The starting design is a 92-residue minibinder aimed at NatC, a fungal N-terminal methionine N(alpha)-acetyltransferase.

Target sequence: MTDTDAKVVIDENAIVKKDDQTNISYIRYQCEAQLKSLIKLIENDLSEPYSIYTYRYFIHQWPNLCFLAMDGDECVGVIICKLDSHKDRLRGYIAMLAVAKDYRKRRIGSTLVKLAIDEMKANDADEIVLETELTNVGALSLYHRLGFIRDKRLFRYYLNGVDAFRLKLFPKTMTESHRAS

Starting binder: RLIVVMDFSPRRLRERYAAPKRRYEELVRAGDYDGAAAVVEEVAADLRARDDDDYPAAIVLAFRETPTPDGSRYELLARSGGDRTWEFDVPR

Structure prediction before any mutation:
Amino acid sequence: MTDTDAKVVIDENAIVKKDDQTNISYIRYQCEAQLKSLIKLIENDLSEPYSIYTYRYFIHQWPNLCFLAMDGDECVGVIICKLDSHKDRLRGYIAMLAVAKDYRKRRIGSTLVKLAIDEMKANDADEIVLETELTNVGALSLYHRLGFIRDKRLFRYYLNGVDAFRLKLFPKTMTESHRAS
Amino acid sequence: RLIVVMDFSPRRLRERYAAPKRRYEELVRAGDYDGAAAVVEEVAADLRARDDDDYPAAIVLAFRETPTPDGSRYELLARSGGDRTWEFDVPR
């Protein structure tokens, strides 16, 4: 599979949101042809290596929880999630979120998270969880505005020795104004 | 072919499961795939039982890959998040 020849015709039924001010379309994941582009985007933004089989696990099991931000045919943002049982609760998990560097400050990240939250809520999620580096002020601010609370500090969670915050959202108790902010 | 992923983002989990991972690798080398799958399930079950401060960034998976005319078929045999399985195809 070569990325230079990969063209994916966007199914209009996959489009879940258009932002006319930024000219960004938000789509659900559609097929394996999109996988290489989203991996490149995530790997540029993260120090954490993942096997391609980890990506396939998420996107084939929970394709409805994988959203892409598109500028024409170019993938400029991605969110990958799962929704699975955890201790008798249905837990959403935001595994990966990446936005191309040149496309930051256009609320693409918050839009992707909102889309994922809405889908997890529609599928009866009891809670939504993620971990992020405690030094990632931008991510912490984004999630705080969306109603996430700090659940736990995880000591030396990452390989580089950085702590993480575990953040939680309880979608069954949140209001629309919290998600809109 | 058996494909196993053991992605442990937290350092503590990588250290905790080093011995089971080594045991898994020995079983695969010996061709004991039932034993190898049992180790994967043992690790997955231990992850499900543990305190939140050691979990949930770990992903433990086992797949069977089978060639198809257009690429490969993957059957999920085991995972840390439960017992549901499914198949999918990956084009060449």
């Amino acid at each position: 599979m070569t990325d230079t020849d990969a063209k994916v015709v966007i199914d209009e039924n996959a489009i879940v949101k258009k932002d006319d001010q930024t000219n960004i379309s938000y789509i659900r994941y559609q097929c394996e042809a999109q996988l290489k582009s989203l991996i490149k985007l995530i790997e540029n933004d993260l120090s954490e290596p993942y096997s391609i089989y980890t990506y396939r696990y998420f996107i084939h099991q929970w394709p409805n929880l994988c959203f892409l931000a598109m500028d024409g045919d170019e993938c400029v943002g991605v969110i990958i999630c799962k929704l699975d049982s955890h201790k008798d609760r249905l837990r959403g998990y935001i595994a990966m979120l990446a936005v191309a560097k040149d496309y930051r400050k256009r609320r693409i990240g918050s839009t992707l998270v909102k889309l994922a939250i809405d889908e997890m809520k529609a599928n009866d999620a009891d809670e939504i969880v993620l971990e992020t580096e405690l030094t990632n002020v931008g991510a912490l601010s984004l999630y705080h505005r969306l109603g996430f609370i700090r659940d736990k500090r995880l000591f030396r969670y990452y390989l580089n020795g950085v702590d993480a915050f575990r953040l939680k959202l309880f979608p069954k108790t949140m209001t629309e104004s919290h998600r809109a902010s | 072919r058996l494909i196993v992923v053991m992605d442990f983002s937290p350092r503590r989990l990588r250290e905790r499961y080093a011995a089971p991972k080594r045991r898994y690798e020995e079983l695969v080398r010996a061709g004991d795939y039932d034993g190898a799958a049992a180790v994967v399930e043992e690790v997955a079950a231990d992850l499900r039982a543990r305190d939140d401060d050691d979990y949930p960034a770990a992903i433990v998976l086992a797949f069977r890959e089978t060639p198809t005319p257009d690429g490969s078929r993957y059957e999920l045999l085991a995972r840390s998040g439960g017992d549901r399985t499914w198949e999918f195809d990956v084009p060449r």

The binder lays its four strands against a helical stretch of the target that carries Y53, R56, Y57, F58, H60 and Q61. Its first helix meets the target loop around Y157, and the loop holding binder P56 reaches toward target Y93, E131 and R166. Each variant is built on the best design so far, called the template, and compared with it. All structures and outcomes here are model predictions, not experimental measurements.

## Variant 1: R11→Y and Y74→D

Binder R11, in the first helix, shares a backbone hydrogen bond with target Y157 and sits near the like-charged target R156. Binder Y74, on strand 3, rests on target Y53. With both edits, the complex is predicted to be far less stable.

The model cannot place this variant reliably. Putting a charge against Y53 is a plausible cause, but either edit could be responsible.

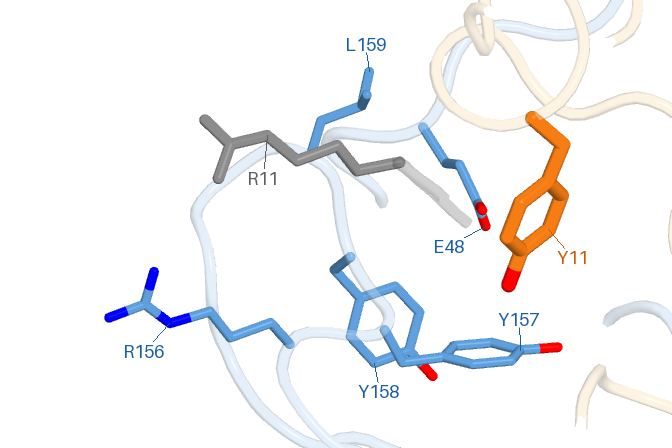
R11→Y laid onto the template's pose near target R156 and Y157, with the old side chain gray, the new one orange and target residues blue. Throughout, dashed lines are the polar contacts of just the one model drawn; the discussion ignores those that don't recur across predictions.

## Variant 2: Y74→L

Here the binder tyrosine resting on target Y53 becomes leucine. The edit is predicted to improve binding, and this variant becomes the template.

L74 keeps the contact with Y53. A compact, nonpolar side chain probably fits against that ring more comfortably than a second tyrosine.

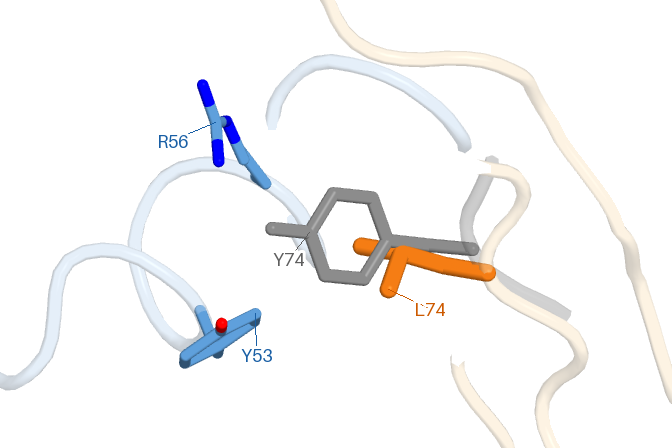
Y74→L beside target Y53 and R56.

## Variant 3: F63→Y

Binder F63, on strand 2, only grazes target Y53 in this template. The short version for F63→Y: predicted binding stays about the same.

Y63 makes fuller contact with Y53, but the added hydroxyl seems to earn nothing. The template keeps F63.

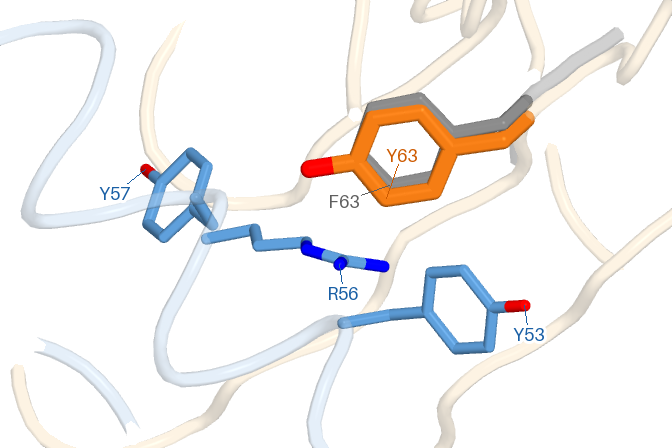
F63→Y with target Y53, R56 and Y57.

## Variant 4: W86→T and P91→W

Both binder positions are on strand 4. W86 lies against target Y57, Q61 and W62 and hydrogen-bonds to Q61, while P91 touches target E32. By the model's reckoning, this variant binds far more weakly than the template.

No dependable pose emerges. Threonine gives up a broad aromatic surface, and tryptophan may crowd E32, but the two effects cannot be separated.

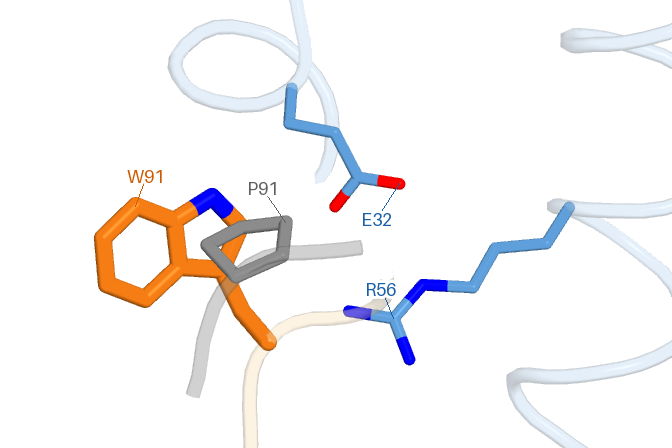
P91→W laid onto the template's pose near target E32 and R56.

## Variant 5: P56→L and L74→D

Binder P56 leans on target Y93 from its loop, and binder L74 covers target Y53. Given these edits, the modelled complex is much less stable.

Again the binder has no convincing placement. Both variants carrying D74 have ended this way, which casts suspicion on the aspartate, though each had a second edit.

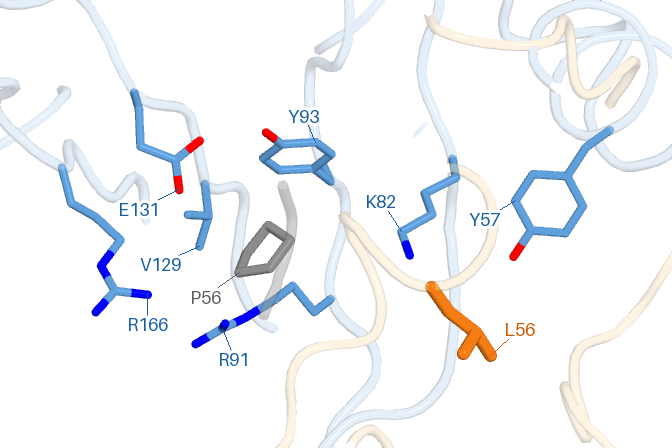
P56→L laid onto the template's pose among target K82, R91 and Y93.

## Variant 6: P56→D

The binder proline beside target Y93 now becomes aspartate. The prediction is better binding, and D56 is carried forward.

D56 still touches Y93, and it now contacts target K82 and forms salt bridges with K82 and target R91. Binder D53 also settles against target R166, while binder W86 loses its hydrogen bond to target Q61. The likely benefit is an acidic side chain in a basic patch that proline could not pair with.

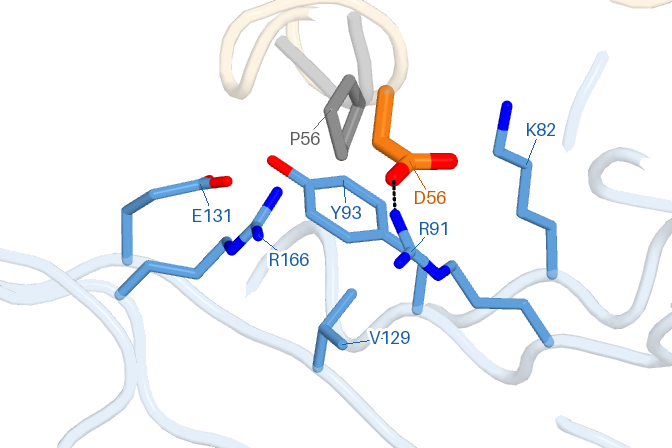
P56→D with target K82, R91 and Y93.

## Variant 7: L74→Q

Binder L74, against target Y53, is exchanged for a polar residue of similar size. In short, binding is expected to be far worse, so leucine stays.

Q74 still reaches Y53, and binder V5 picks up target S51, so the contacts alone do not explain the drop. Partly burying an amide probably costs more than burying leucine, which would fit the trouble with D74.

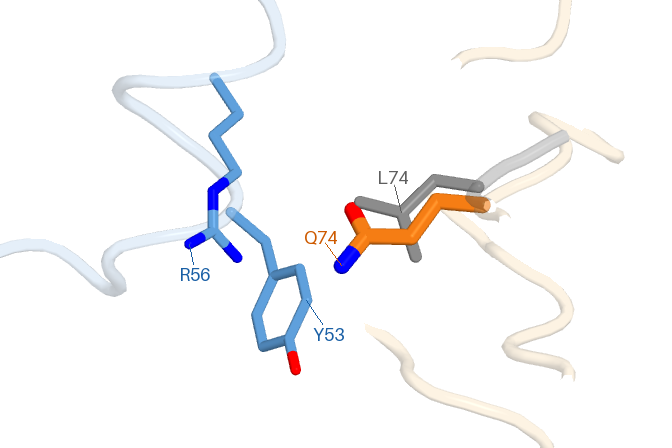
L74→Q beside target Y53 and R56.

## Variant 8: R12→F

Binder R12, in the first helix, has no consistent contact with the target. The model rates the phenylalanine variant about as good a binder as the template.

F12 meets target Y157, while binder D56 slips off target Y93. The two changes may cancel, and the edit is not kept.

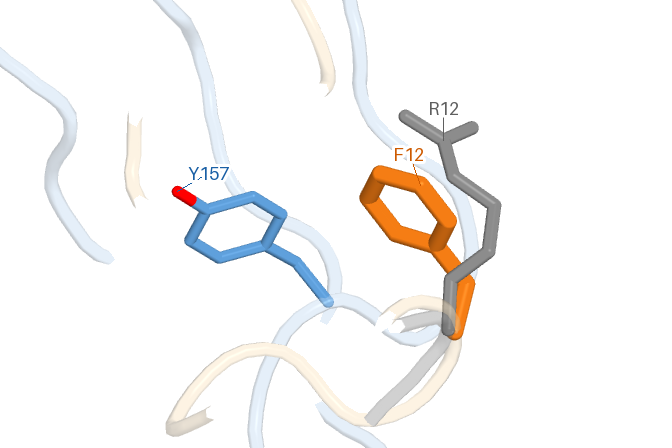
R12→F next to target Y157.

## Variant 9: L61→N and R84→E

Binder L61, on strand 2, sits on target Y57, and binder R84, in a loop, just brushes target Q61. With these edits the predicted complex is less stable, and the template stands.

N61 stays on Y57, while E84 makes no lasting contact. Elsewhere, binder V5 meets target Y53, binder F63 meets Y57, and binder W86 regains its hydrogen bond to Q61. Asparagine may be a poor partner for the Y57 ring, though the charge reversal could also contribute.

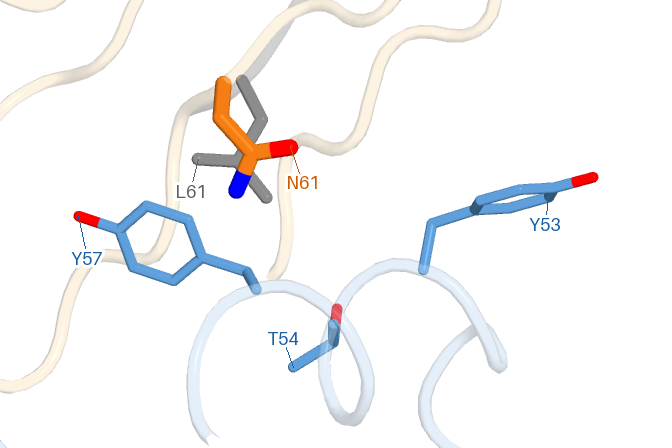
L61→N with target Y53, T54 and Y57.

## Variant 10: R79→A and W86→F

Binder R79, on strand 3, lies along target Y57, hydrogen-bonds to it and forms a salt bridge with target D84. Binder W86 touches target Y57 and Q61. Together the edits give better predicted binding, and both enter the template.

A79 still touches Y57, and F86 rests on target H60 and Q61. The backbones of binder G81 and G82 now hydrogen-bond to Y57 and D84 respectively, and binder I59 reaches target Y50. Smaller side chains may let the glycine loop come closer and take over the arginine's partners, but neither edit can claim the gain alone.

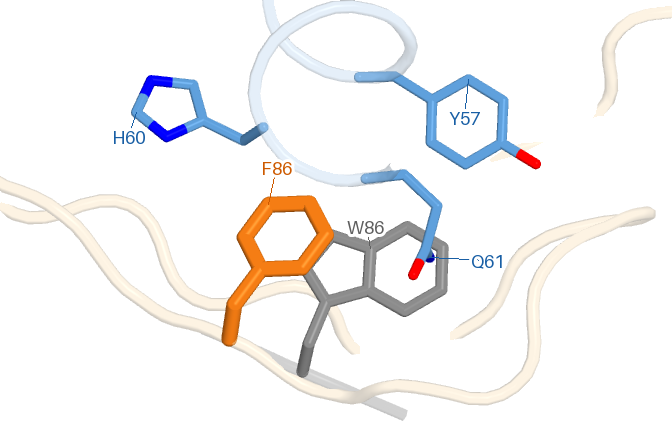
W86→F with target Y57, H60 and Q61.

## Variant 11: P10→D and I59→Y

Binder P10 sits against target Y157, and binder I59, on strand 2, nestles among target Y50, T54 and F58. The prediction for this pair is weaker binding, so neither is kept.

Y59 adds contact with target Y57 and a hydrogen bond to target K82, and binder D7 bonds to target S51. However, D10 hardly reaches Y157, and binder R11 and G82 lose their backbone bonds to the target. The lost proline contact and the bulkier tyrosine could each be unsettling the fit.

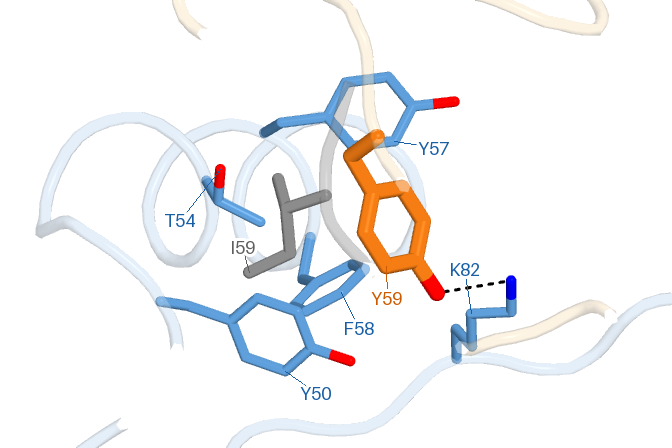
I59→Y among target Y50, T54, Y57, F58 and K82.

## Variant 12: A79→L

Binder A79 touches target Y57. As the model sees it, the leucine variant is a weaker binder than the template, so alanine remains.

L79 also touches Y57, and binder D7 gains a hydrogen bond to target T54. But binder L76 leaves Y57, binder I59 leaves target Y50, and binder D53 loses its salt bridge with target R91. The extra bulk may prop the surfaces apart.

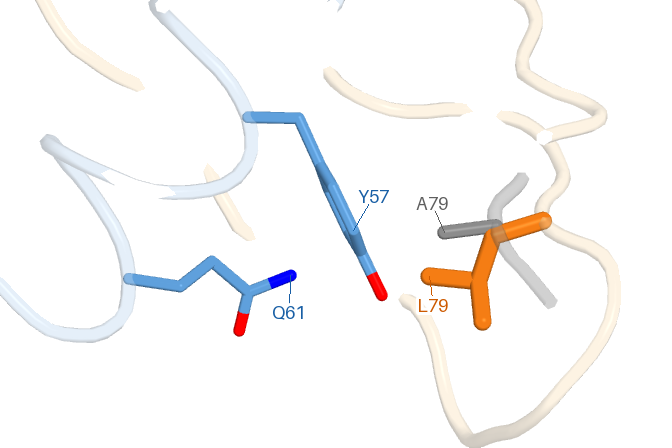
A79→L beside target Y57 and Q61.

## Variant 13: F88→N

Binder F88, on strand 4, lies across target R56 and H60. With asparagine there, the computed complex is far less stable, and the edit is dropped.

The binder adopts a different pose, in which N88 merely skims target L97 and N136. The phenyl ring probably anchors this strand in a way a small amide cannot.

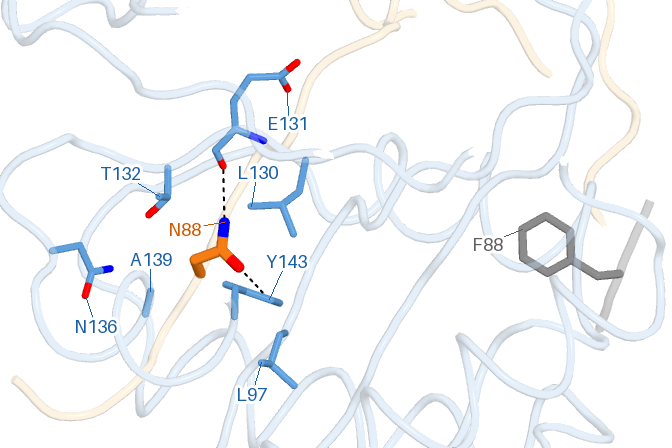
F88→N, with the old binder laid onto the new pose, near target L97 and N136.

## Variant 14: I59→D and F63→W

On strand 2, binder I59 contacts target Y50, T54 and F58, and binder F63 contacts target Y53 and Y57. This pair is predicted to bind far worse and is not kept.

The pose shifts, D59 finds no steady partner, and W63 retains only Y53. Binder D56 also loses its salt bridge with target K82. A charge in place of isoleucine looks costly, although the larger tryptophan may share the blame.

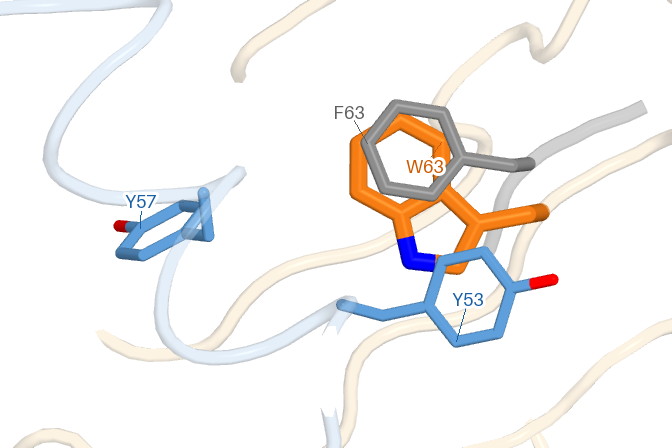
F63→W beside target Y53 and Y57.

## Variant 15: I3→F and E65→Q

Binder I3, on strand 1, rests on target Y53, which binder E65, on strand 2, only grazes. Put briefly, these edits are expected to weaken binding, and the template is unchanged.

F3 keeps Y53 and Q65 loses touch with the target. Binder V5 gains Y53 and binder D7 bonds to target S51, but binder F63, L76 and F88 come away from target Y53, Y57 and H60 respectively. The new ring may crowd its neighbors, though it is not tested alone.

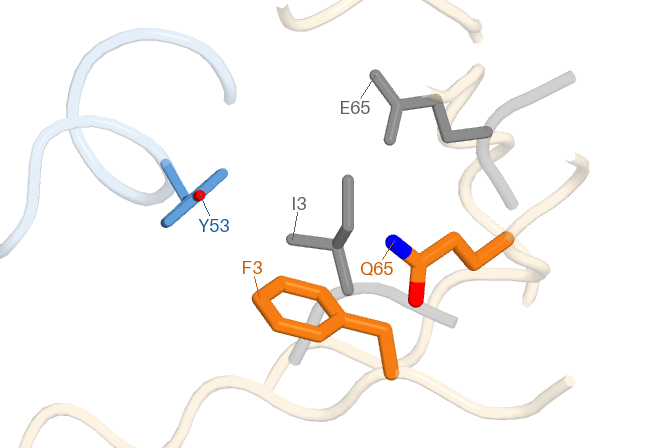
I3→F and E65→Q around target Y53.

## Variant 16: D7→F and S9→K

Binder D7, on strand 1, makes only glancing contact with target Y50, as does binder S9, in the following loop, with target Y157, Y158 and L159. The model judges this variant a stronger binder, and it becomes the template.

F7 lies against target E48 and Y50. K9 runs along Y157 and Y158, hydrogen-bonds to target Y93 and forms a salt bridge with target E131. These contacts apparently outweigh binder I59 leaving Y50 and binder L76 leaving target Y57. Both new side chains suit their surroundings, and their shares of the gain are unknown.

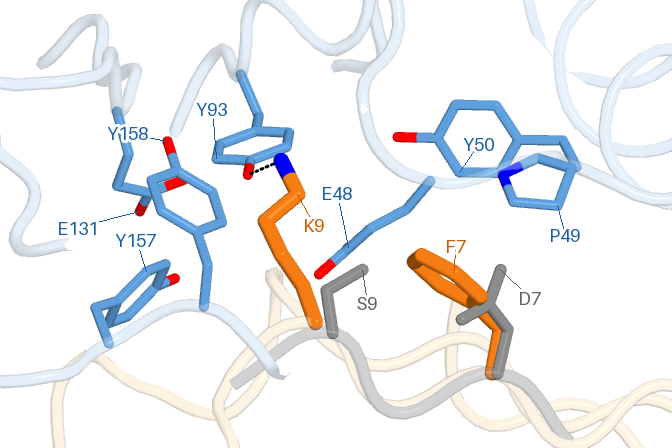
S9→K and D7→F with target E48, Y50, Y93, E131, Y157 and Y158.

## Variant 17: I59→Y

Binder I59 now touches target T54 and F58. With tyrosine as the only edit, the complex is expected to be far less stable, so isoleucine stays.

Y59 touches the same residues. Binder V5, L74 and L76 gain contacts, but binder K9 loses target Y158, binder Y55 loses target R91, and binder D53 loses its salt bridge with target K168. The ring may be too large here, displacing the binder's loops, which would also fit variant 11.

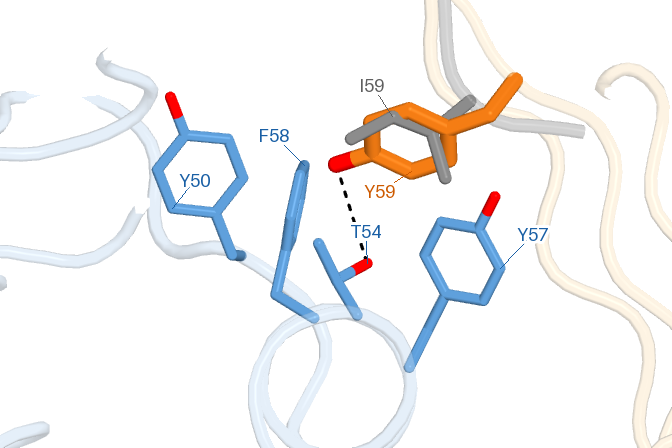
I59→Y among target Y50, T54, Y57 and F58.

## Variant 18: A57→G

Binder A57, in a loop, lightly brushes target Y93 and Y157. Glycine is predicted to make no real difference to binding, and the template keeps alanine.

G57 is just as peripheral. Binder D53 gains a backbone hydrogen bond to target R166, while the salt bridges from D53 to target K168 and from binder D54 to R166 disappear. The methyl group seems to matter little.

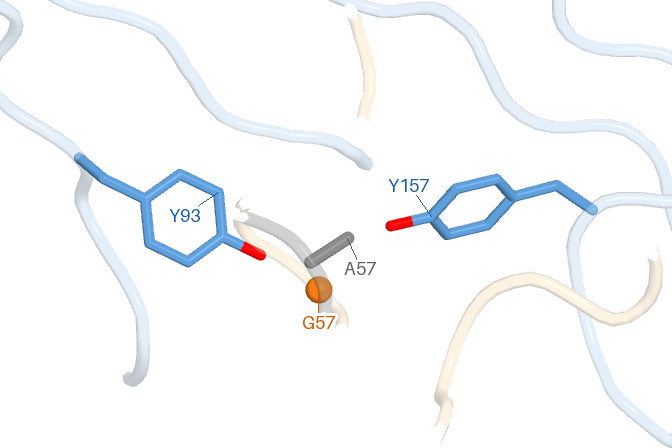
A57→G near target Y93 and Y157.

## What this target wants

The best design overall is variant 16, which carries D7→F, S9→K, P56→D, Y74→L, R79→A and W86→F. It is predicted to bind far better than the start, with a confidently modelled interface.

Final binder: RLIVVMFFKPRRLRERYAAPKRRYEELVRAGDYDGAAAVVEEVAADLRARDDDDYDAAIVLAFRETPTPDGSRLELLAASGGDRTFEFDVPR

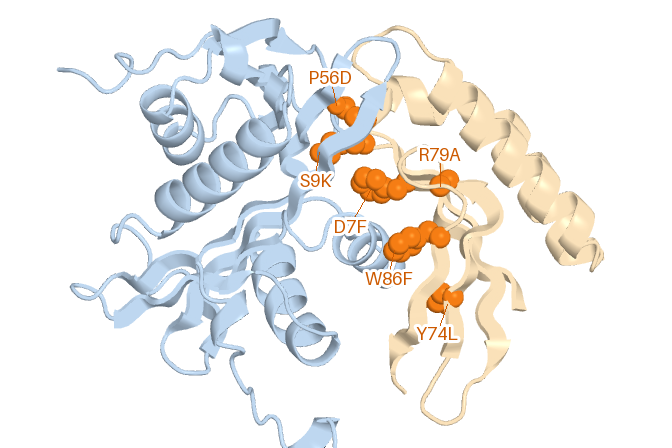
The whole final complex, with the target pale blue, the binder pale orange and side chains that differ from the start as orange spheres.

The predictions favor a snug, nonpolar face against the target's helical stretch. Binder I3, F63 and L74 surround target Y53, binder L61 covers target Y57, and binder I59 meets target T54 and F58. Binder F86 and F88 supply rings for target R56, H60 and Q61. The clearest single-edit evidence supports leucine at 74, isoleucine over tyrosine at 59, phenylalanine at 88 and alanine over leucine at 79.

Beyond that face, they favor matched charges. Binder D56, alongside D53 and D54, serves the basic patch of target K82, R91, R166 and K168. Binder K9 reaches target E131 past the tyrosines, and arrives together with F7 on target Y50.

What the predictions discourage is a polar or charged residue on the nonpolar face, especially at binder positions 74 and 88, and extra bulk at 59 or 79. A new contact is no guarantee of progress, since several variants add one while loosening others.